Designing a minibinder against a bacterial DNA repair methyltransferase

The binder covers a mostly helical surface of a bacterial methylated-DNA--[protein]-cysteine S-methyltransferase, where a nonpolar patch lies beside lysine, arginine and glutamine side chains. Nothing here was measured in an experiment: structures and binding effects alike are computational predictions.

Target sequence: MANAKLKIDWAKYTPFQQKVYRAILKIPKGRVLTYGQVARKIGSPKAARAIGQAMKQNQDAPAIPCHRVVASNGLGGYSASGGLKRKLKLLKKEGYKK

Starting binder, 79 residues: SEKEEIKRLLDEFFNWMRKIYNIAMVKPTPKNKKAKDRAEKVDDELEEMEKNGTLTVEKIKILIEKLKKIHEELVKLNQ

Predicted starting complex, target first:
């Protein structure tokens, strides 16, 4: 199989990272989830901010599409830092409409 | 600056949260789930301080020490 997703060397990631990234791989192009929604999908509803740090550690972007995970209004100032505008630009290229 | 130190300590805090999740999510025994819940209560304390504008370098360091103890307990529980 020549799909970029099948070439990810998962052994370099911790168990938490793998669980997060595998959930993110299921987000279709043109769609998004919030950090809280990803946290619920991996069975740890309160993990949203720890997921944010795991996103910074993604070495396989864009094959692991962390740009499809966005902050919600309820996450506060810490999680909103960095490239939200850049994420929105990438999402628009993928067909995402707010 | 103090803003940079707080930012660095927040990164460290969530790195400890990830270490706890790496044990508790791989082996979700009742005791491991209870330790995970304790860590999430520490994160609730941090979130409240952020919302109220009362977060300090000293307070983050105290919360990090709480997480280190929870992590140590998780390591011992899973030997």
């Amino acid at each position: 199989m020549a799909n970029a997703k099948l070439k990810i060397d998962w052994a370099k990631y911790t168990p938490f990272q793998q669980k997060v990234y595998r959930a993110i791989l299921k987000i279709p192009k043109g769609r998004v989830l919030t950090y809280g929604q990803v946290a619920r999908k991996i069975g740890s509803p309160k993990a949203a901010r720890a997921i944010g740090q795991a996103m910074k550690q993604n070495q396989d972007a864009p094959a692991i599409p962390c740009h499809r995970v966005v902050a919600s209004n309820g996450l506060g100032g810490y999680s909103a830092s960095g490239g939200l505008k850049r994420k929105l630009k990438l999402l628009k290229k993928e067909g995402y409409k707010k | 600056s103090e803003k940079e130190e707080i930012k660095r300590l927040l990164d460290e805090f969530f790195n400890w949260m990830r270490k706890i999740y790496n044990i508790a999510m791989v082996k979700p025994t009742p005791k491991n789930k209870k330790a995970k819940d304790r860590a999430e209560k520490v994160d609730d304390e941090l979130e409240e301080m952020e919302k109220n504008g009362t977060l300090t370098v000293e307070k983050i360091k105290i919360l990090i020490e709480k997480l280190k103890k929870i992590h140590e307990e998780l390591v011992k529980l899973n030997q």

Each round makes one mutation in the template, the best design so far, and compares the variant with it.

Round 1. In the binder's second helix, E50 forms a salt bridge with target R49. What does E50H do?

Prediction: Affinity is lower, and the variant cannot be placed reliably on the target. Histidine is mostly neutral, so it is probably a poor substitute for an acid facing arginine.

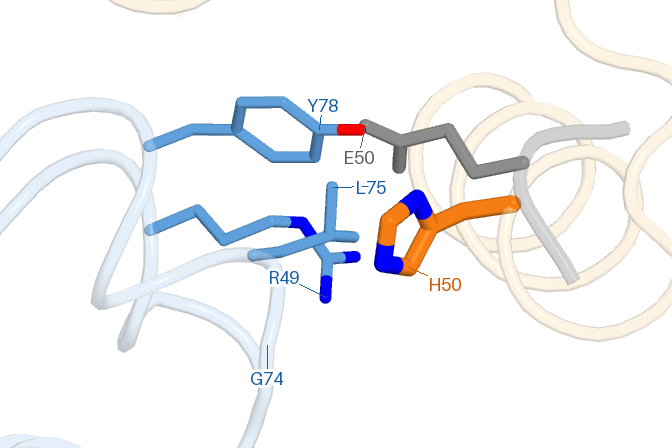
E50H near target R49 and Y78, with the old side chain gray, the new one orange and target residues blue. In every panel, a dashed line is a polar contact in that particular model; a bond that most other predictions lack is treated as absent in the text.

Round 2. V26, in the binder's first helix, rests against target P15. How does V26A fare?

Prediction: The variant is predicted to bind more weakly, and its position is uncertain. Alanine may be too short to reach the proline ring.

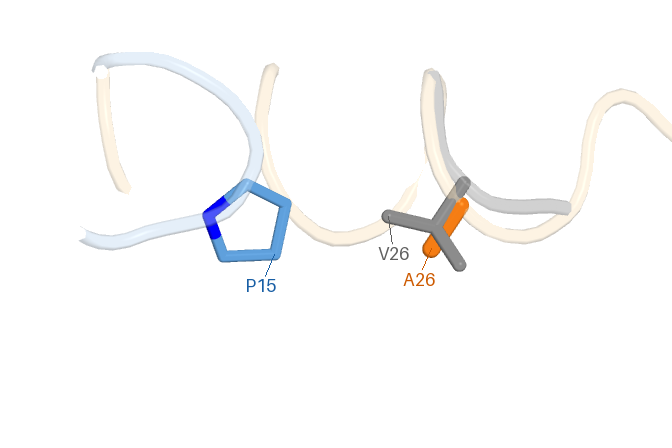
V26A beside target P15, with the variant laid onto the template's pose.

Round 3. Binder E40, in the second helix, lies against target K46. What follows from E40R?

Prediction: Computed affinity is lower, with no dependable binding arrangement. The likely cause is that a positive charge replaces a negative one beside the lysine.

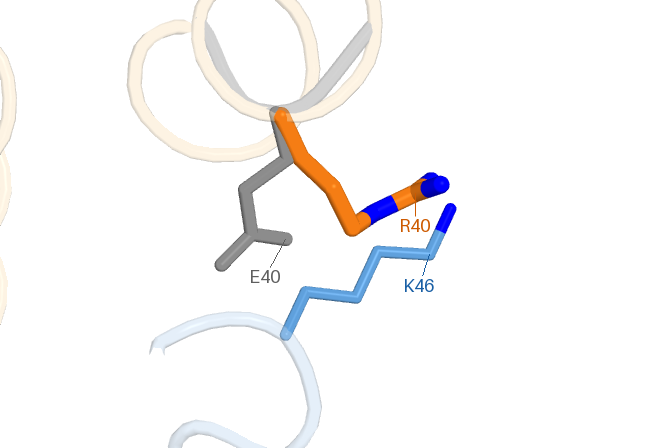
E40R beside target K46, overlaid on the template's pose.

Round 4. At the same contact with target K46, what is the effect of E40Q?

Prediction: This variant is also expected to bind more weakly, and how it sits is unclear. Glutamine keeps roughly the shape of glutamate, which suggests that the negative charge itself matters.

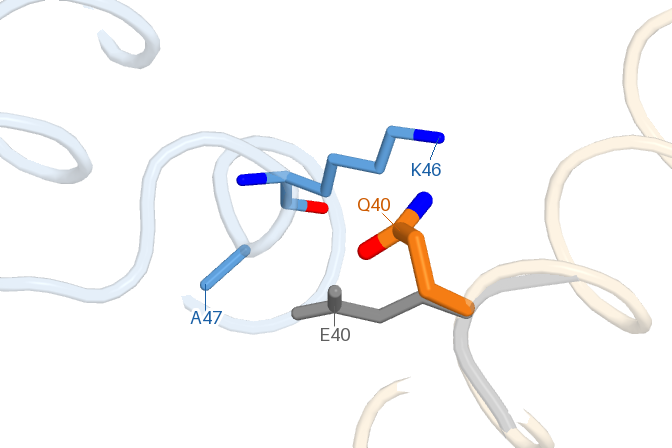
E40Q near target K46 and A47, overlaid on the template's pose.

Round 5. Binder F14, in the first helix, leans on target R49 and Q53. What happens with F14Q?

Prediction: Modelled affinity is lower, and no trustworthy placement emerges. A flat aromatic ring can cover the long side chains of arginine and glutamine, which a flexible amide probably does less well.

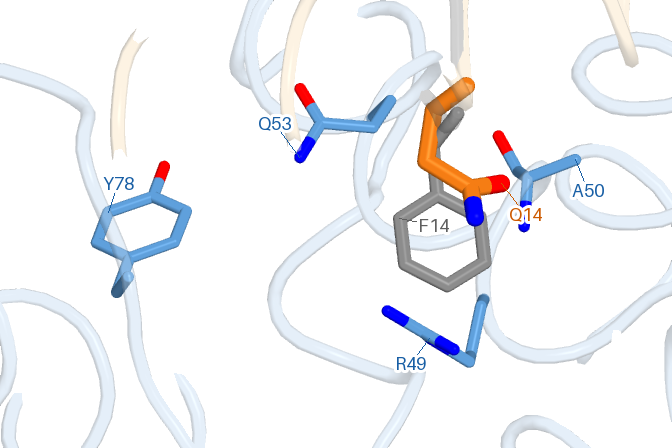
F14Q among target R49, A50, Q53 and Y78.

Round 6. Y21, in the binder's first helix, nestles against target F16, A47 and A50. What does Y21K bring?

Prediction: The binder is predicted to bind more weakly, in an orientation that remains doubtful. Lysine lacks the broad ring that seems to suit this nonpolar patch.

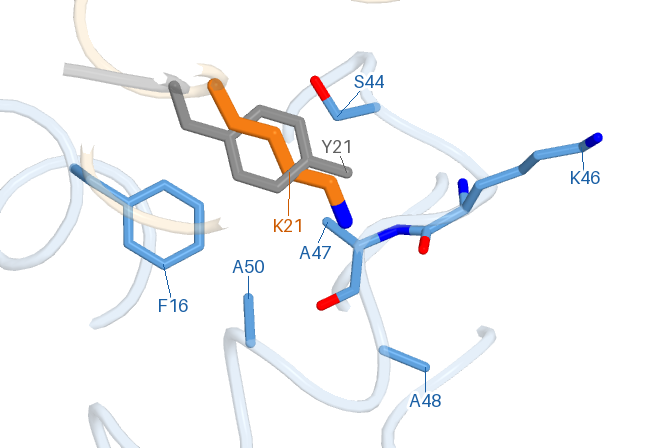
Y21K near target F16, A47 and A50, overlaid on the template's pose.

Round 7. Returning to the binder ring that lies on target R49 and Q53, how does F14V compare?

Prediction: Computed affinity is lower, and the complex is again poorly defined. Valine is nonpolar but short, so together with F14Q it points to a need for size or aromatic character.

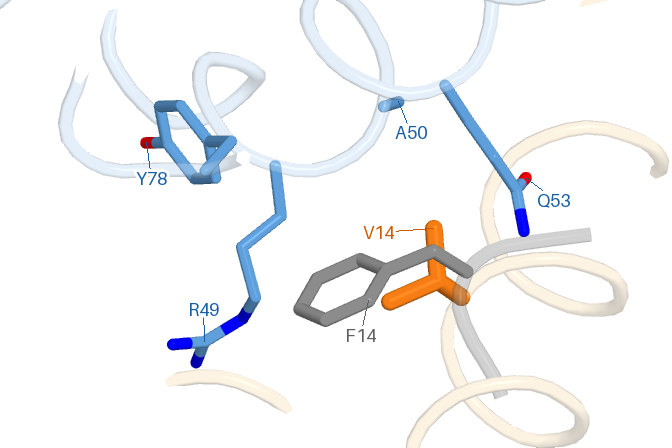
F14V among target R49, A50, Q53 and Y78.

Round 8. Binder D44, in the second helix, makes a salt bridge with target K46. What comes of D44K?

Prediction: Modelled affinity is about the same, and the template stays. The new lysine makes no lasting target contact, while binder F14 picks up target A50 and binder D43 settles against target R49. These contacts may offset the lost bridge, or the bridge may contribute little.

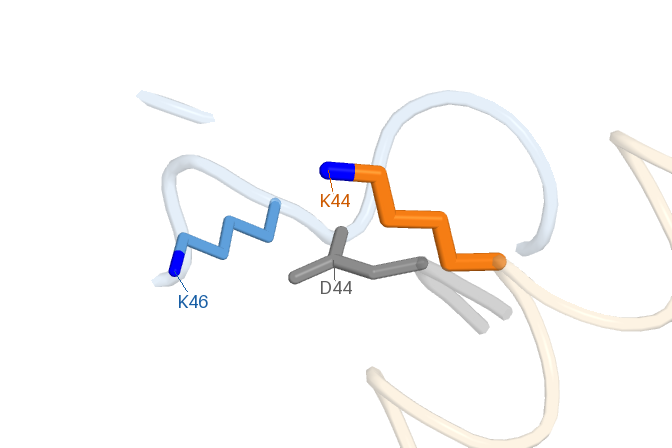
D44K beside target K46.

Round 9. R18, in the binder's first helix, presses against target F16. What does R18G change?

Prediction: The variant is predicted to bind far more tightly and becomes the template. The glycine only grazes target F16 and A50, but binder F14 gains contact with target A50, and binder N15 donates or accepts a hydrogen bond with target Q57. Removing a bulky, positive side chain plausibly lets the helix seat better on a surface already rich in positive charge.

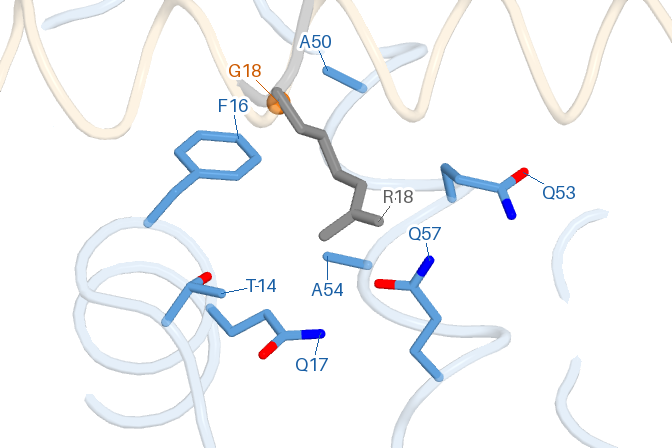
R18G with target F16, A50, Q53 and Q57 among its neighbors.

Round 10. In the template carrying R18G, binder D43 in the second helix only brushes target K46 and R49. What is the result of D43Q?

Prediction: Computed affinity is much higher, and this mutation is carried forward with R18G. Binder Q43 forms a hydrogen bond to the backbone of target K46, and binder E47 gains a salt bridge with target R49, although binder F14 loses target A50. Glutamine is longer than aspartate and can donate hydrogen bonds, which probably helps it engage the backbone.

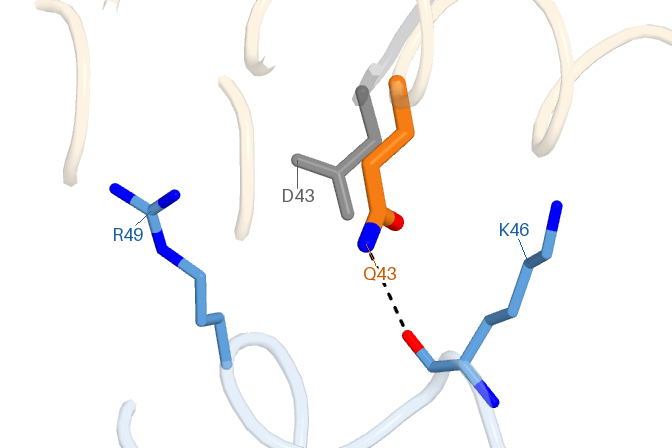
D43Q near target K46 and R49.

Round 11. Binder V26 still rests on target P15. How does V26Q fare?

Prediction: Expected affinity is essentially unchanged, so valine stays. Glutamine keeps the contact with the proline. Taken with V26A, which was tried on the starting design, this suggests that reach matters more here than a strictly nonpolar side chain.

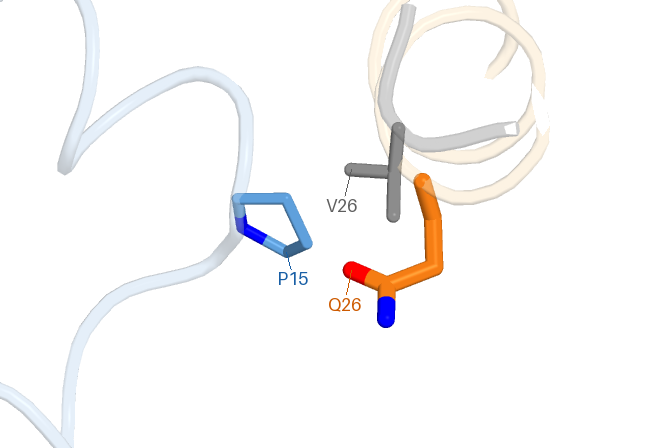
V26Q beside target P15.

Round 12. Binder E40 still lies against target K46. What does E40R do in the template carrying R18G+D43Q?

Prediction: It is predicted to bind far more weakly. The arginine remains against target K46, bringing two positive charges together. Binder D44 loses its bridge to that lysine and binder M25 loses target I42, while binder N22 gains contact with target F16. Repulsion probably compounds the loss of the acid, in keeping with both earlier rounds at this position.

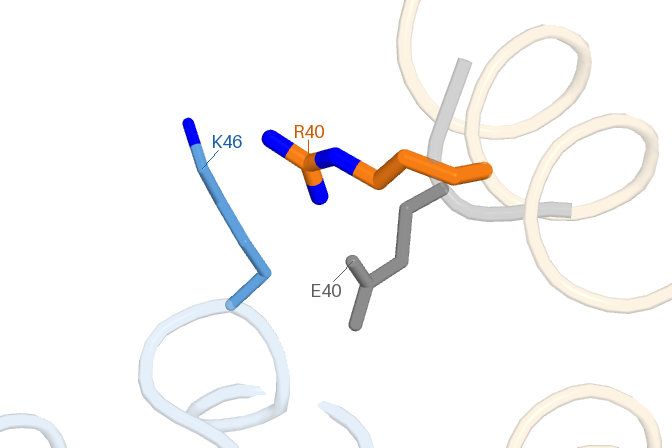
E40R beside target K46.

Round 13. N22, in the binder's first helix, touches target T14 and forms hydrogen bonds with it and with the backbone of target F16. What follows from N22M?

Prediction: Modelled affinity is lower. Methionine lies against target T14 and P15, and binder Y21 picks up target S44, but the hydrogen bonds are gone. The added nonpolar contact apparently does not replace an amide matched to these polar groups.

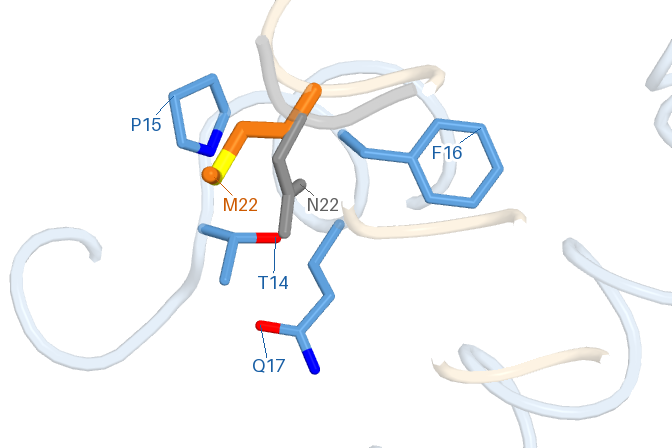
N22M near target T14, P15, F16 and Q17.

Round 14. Binder Y21 still covers target F16, A47 and A50. What happens with Y21S?

Prediction: The variant is expected to bind much more weakly. Serine touches target F16 but neither alanine. Binder N22 gains contact with target F16 and binder K36 forms a hydrogen bond to target S44, evidently without making up the difference. As with Y21K, losing the ring probably leaves the patch poorly covered.

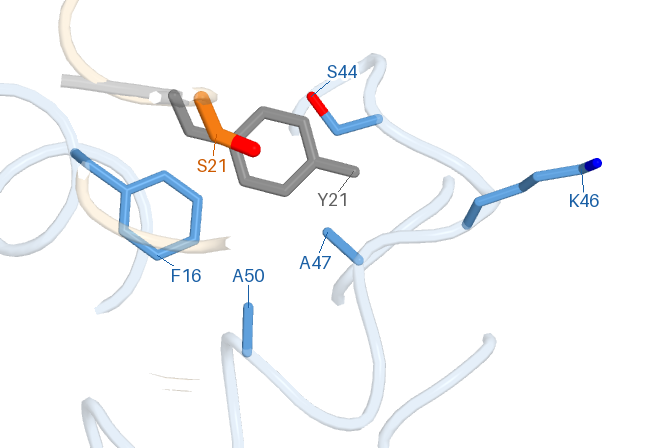
Y21S near target F16, S44, A47 and A50.

Round 15. D11, in the binder's first helix, forms a salt bridge with target K56 and both touches and hydrogen-bonds to target Q53. What is the effect of D11F?

Prediction: Computed affinity is lower. Phenylalanine lies against target Q53, with a hydrogen bond involving backbone, but the salt bridge disappears. Binder F14 gains contact with target Q53 as binder N15 loses it. An acid likely suits this charged, polar spot better than a ring does.

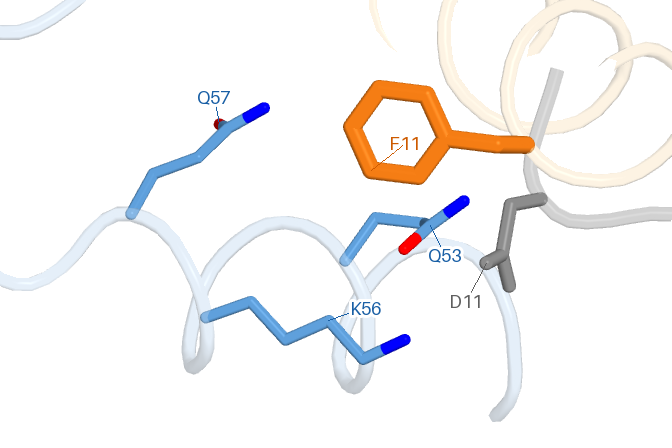
D11F near target Q53, K56 and Q57.

Round 16. M25, in the binder's first helix, spreads across target F16, K19, I42 and S44. How does M25S compare?

Prediction: Modelled affinity hardly moves, and methionine stays. Serine makes only glancing contact with target F16, K19 and S44. The contacts do not explain why so much packing can be lost at so little cost.

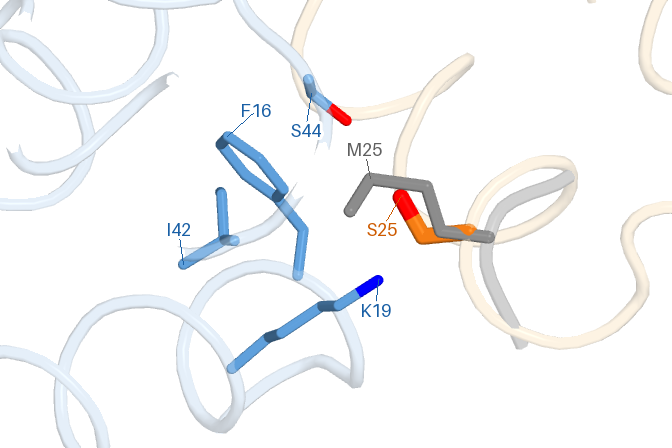
M25S near target F16, K19, I42 and S44.

The best design overall is R18G+D43Q. It is predicted to bind far more tightly than the starting binder, and its interface is modelled with confidence.

Final binder: SEKEEIKRLLDEFFNWMGKIYNIAMVKPTPKNKKAKDRAEKVQDELEEMEKNGTLTVEKIKILIEKLKKIHEELVKLNQ

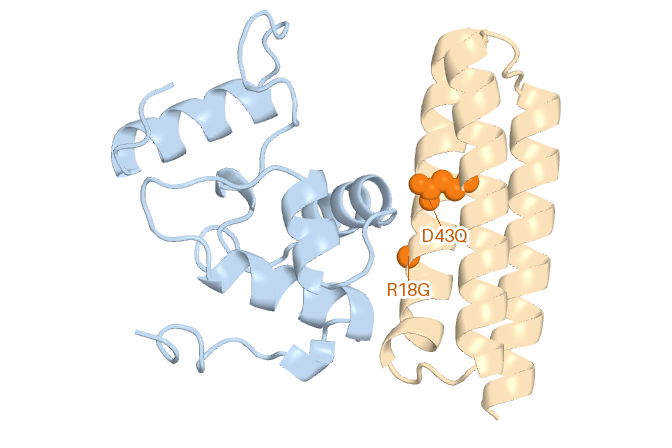
The final complex, with the target pale blue, the binder pale orange and the positions changed from the start as orange spheres.

Along the binder's first helix, the predictions favor aromatic rings at 21, over target F16, A47 and A50, and at 14, against target R49. They favor asparagine at 22 for hydrogen bonds to target T14 and the F16 backbone, and an acid at 11 facing target K56. Position 26 appears to need enough length to reach target P15. At 18, glycine does far better than arginine, though no other small residue was tried.

Along the second helix, the predictions favor glutamine at 43, reaching the backbone of target K46, and acids at 40 and 50, facing target K46 and R49. Binder E47 also pairs with target R49 but was not tested separately. Binder positions 25 and 44 each tolerated the one mutation tried, so a visible contact is not always a needed one. The changes to avoid, on these predictions, are replacing either aromatic ring, giving up the polar partners at 11, 22 or 50, shortening 26, and placing a bulky positive residue at 18 or 40.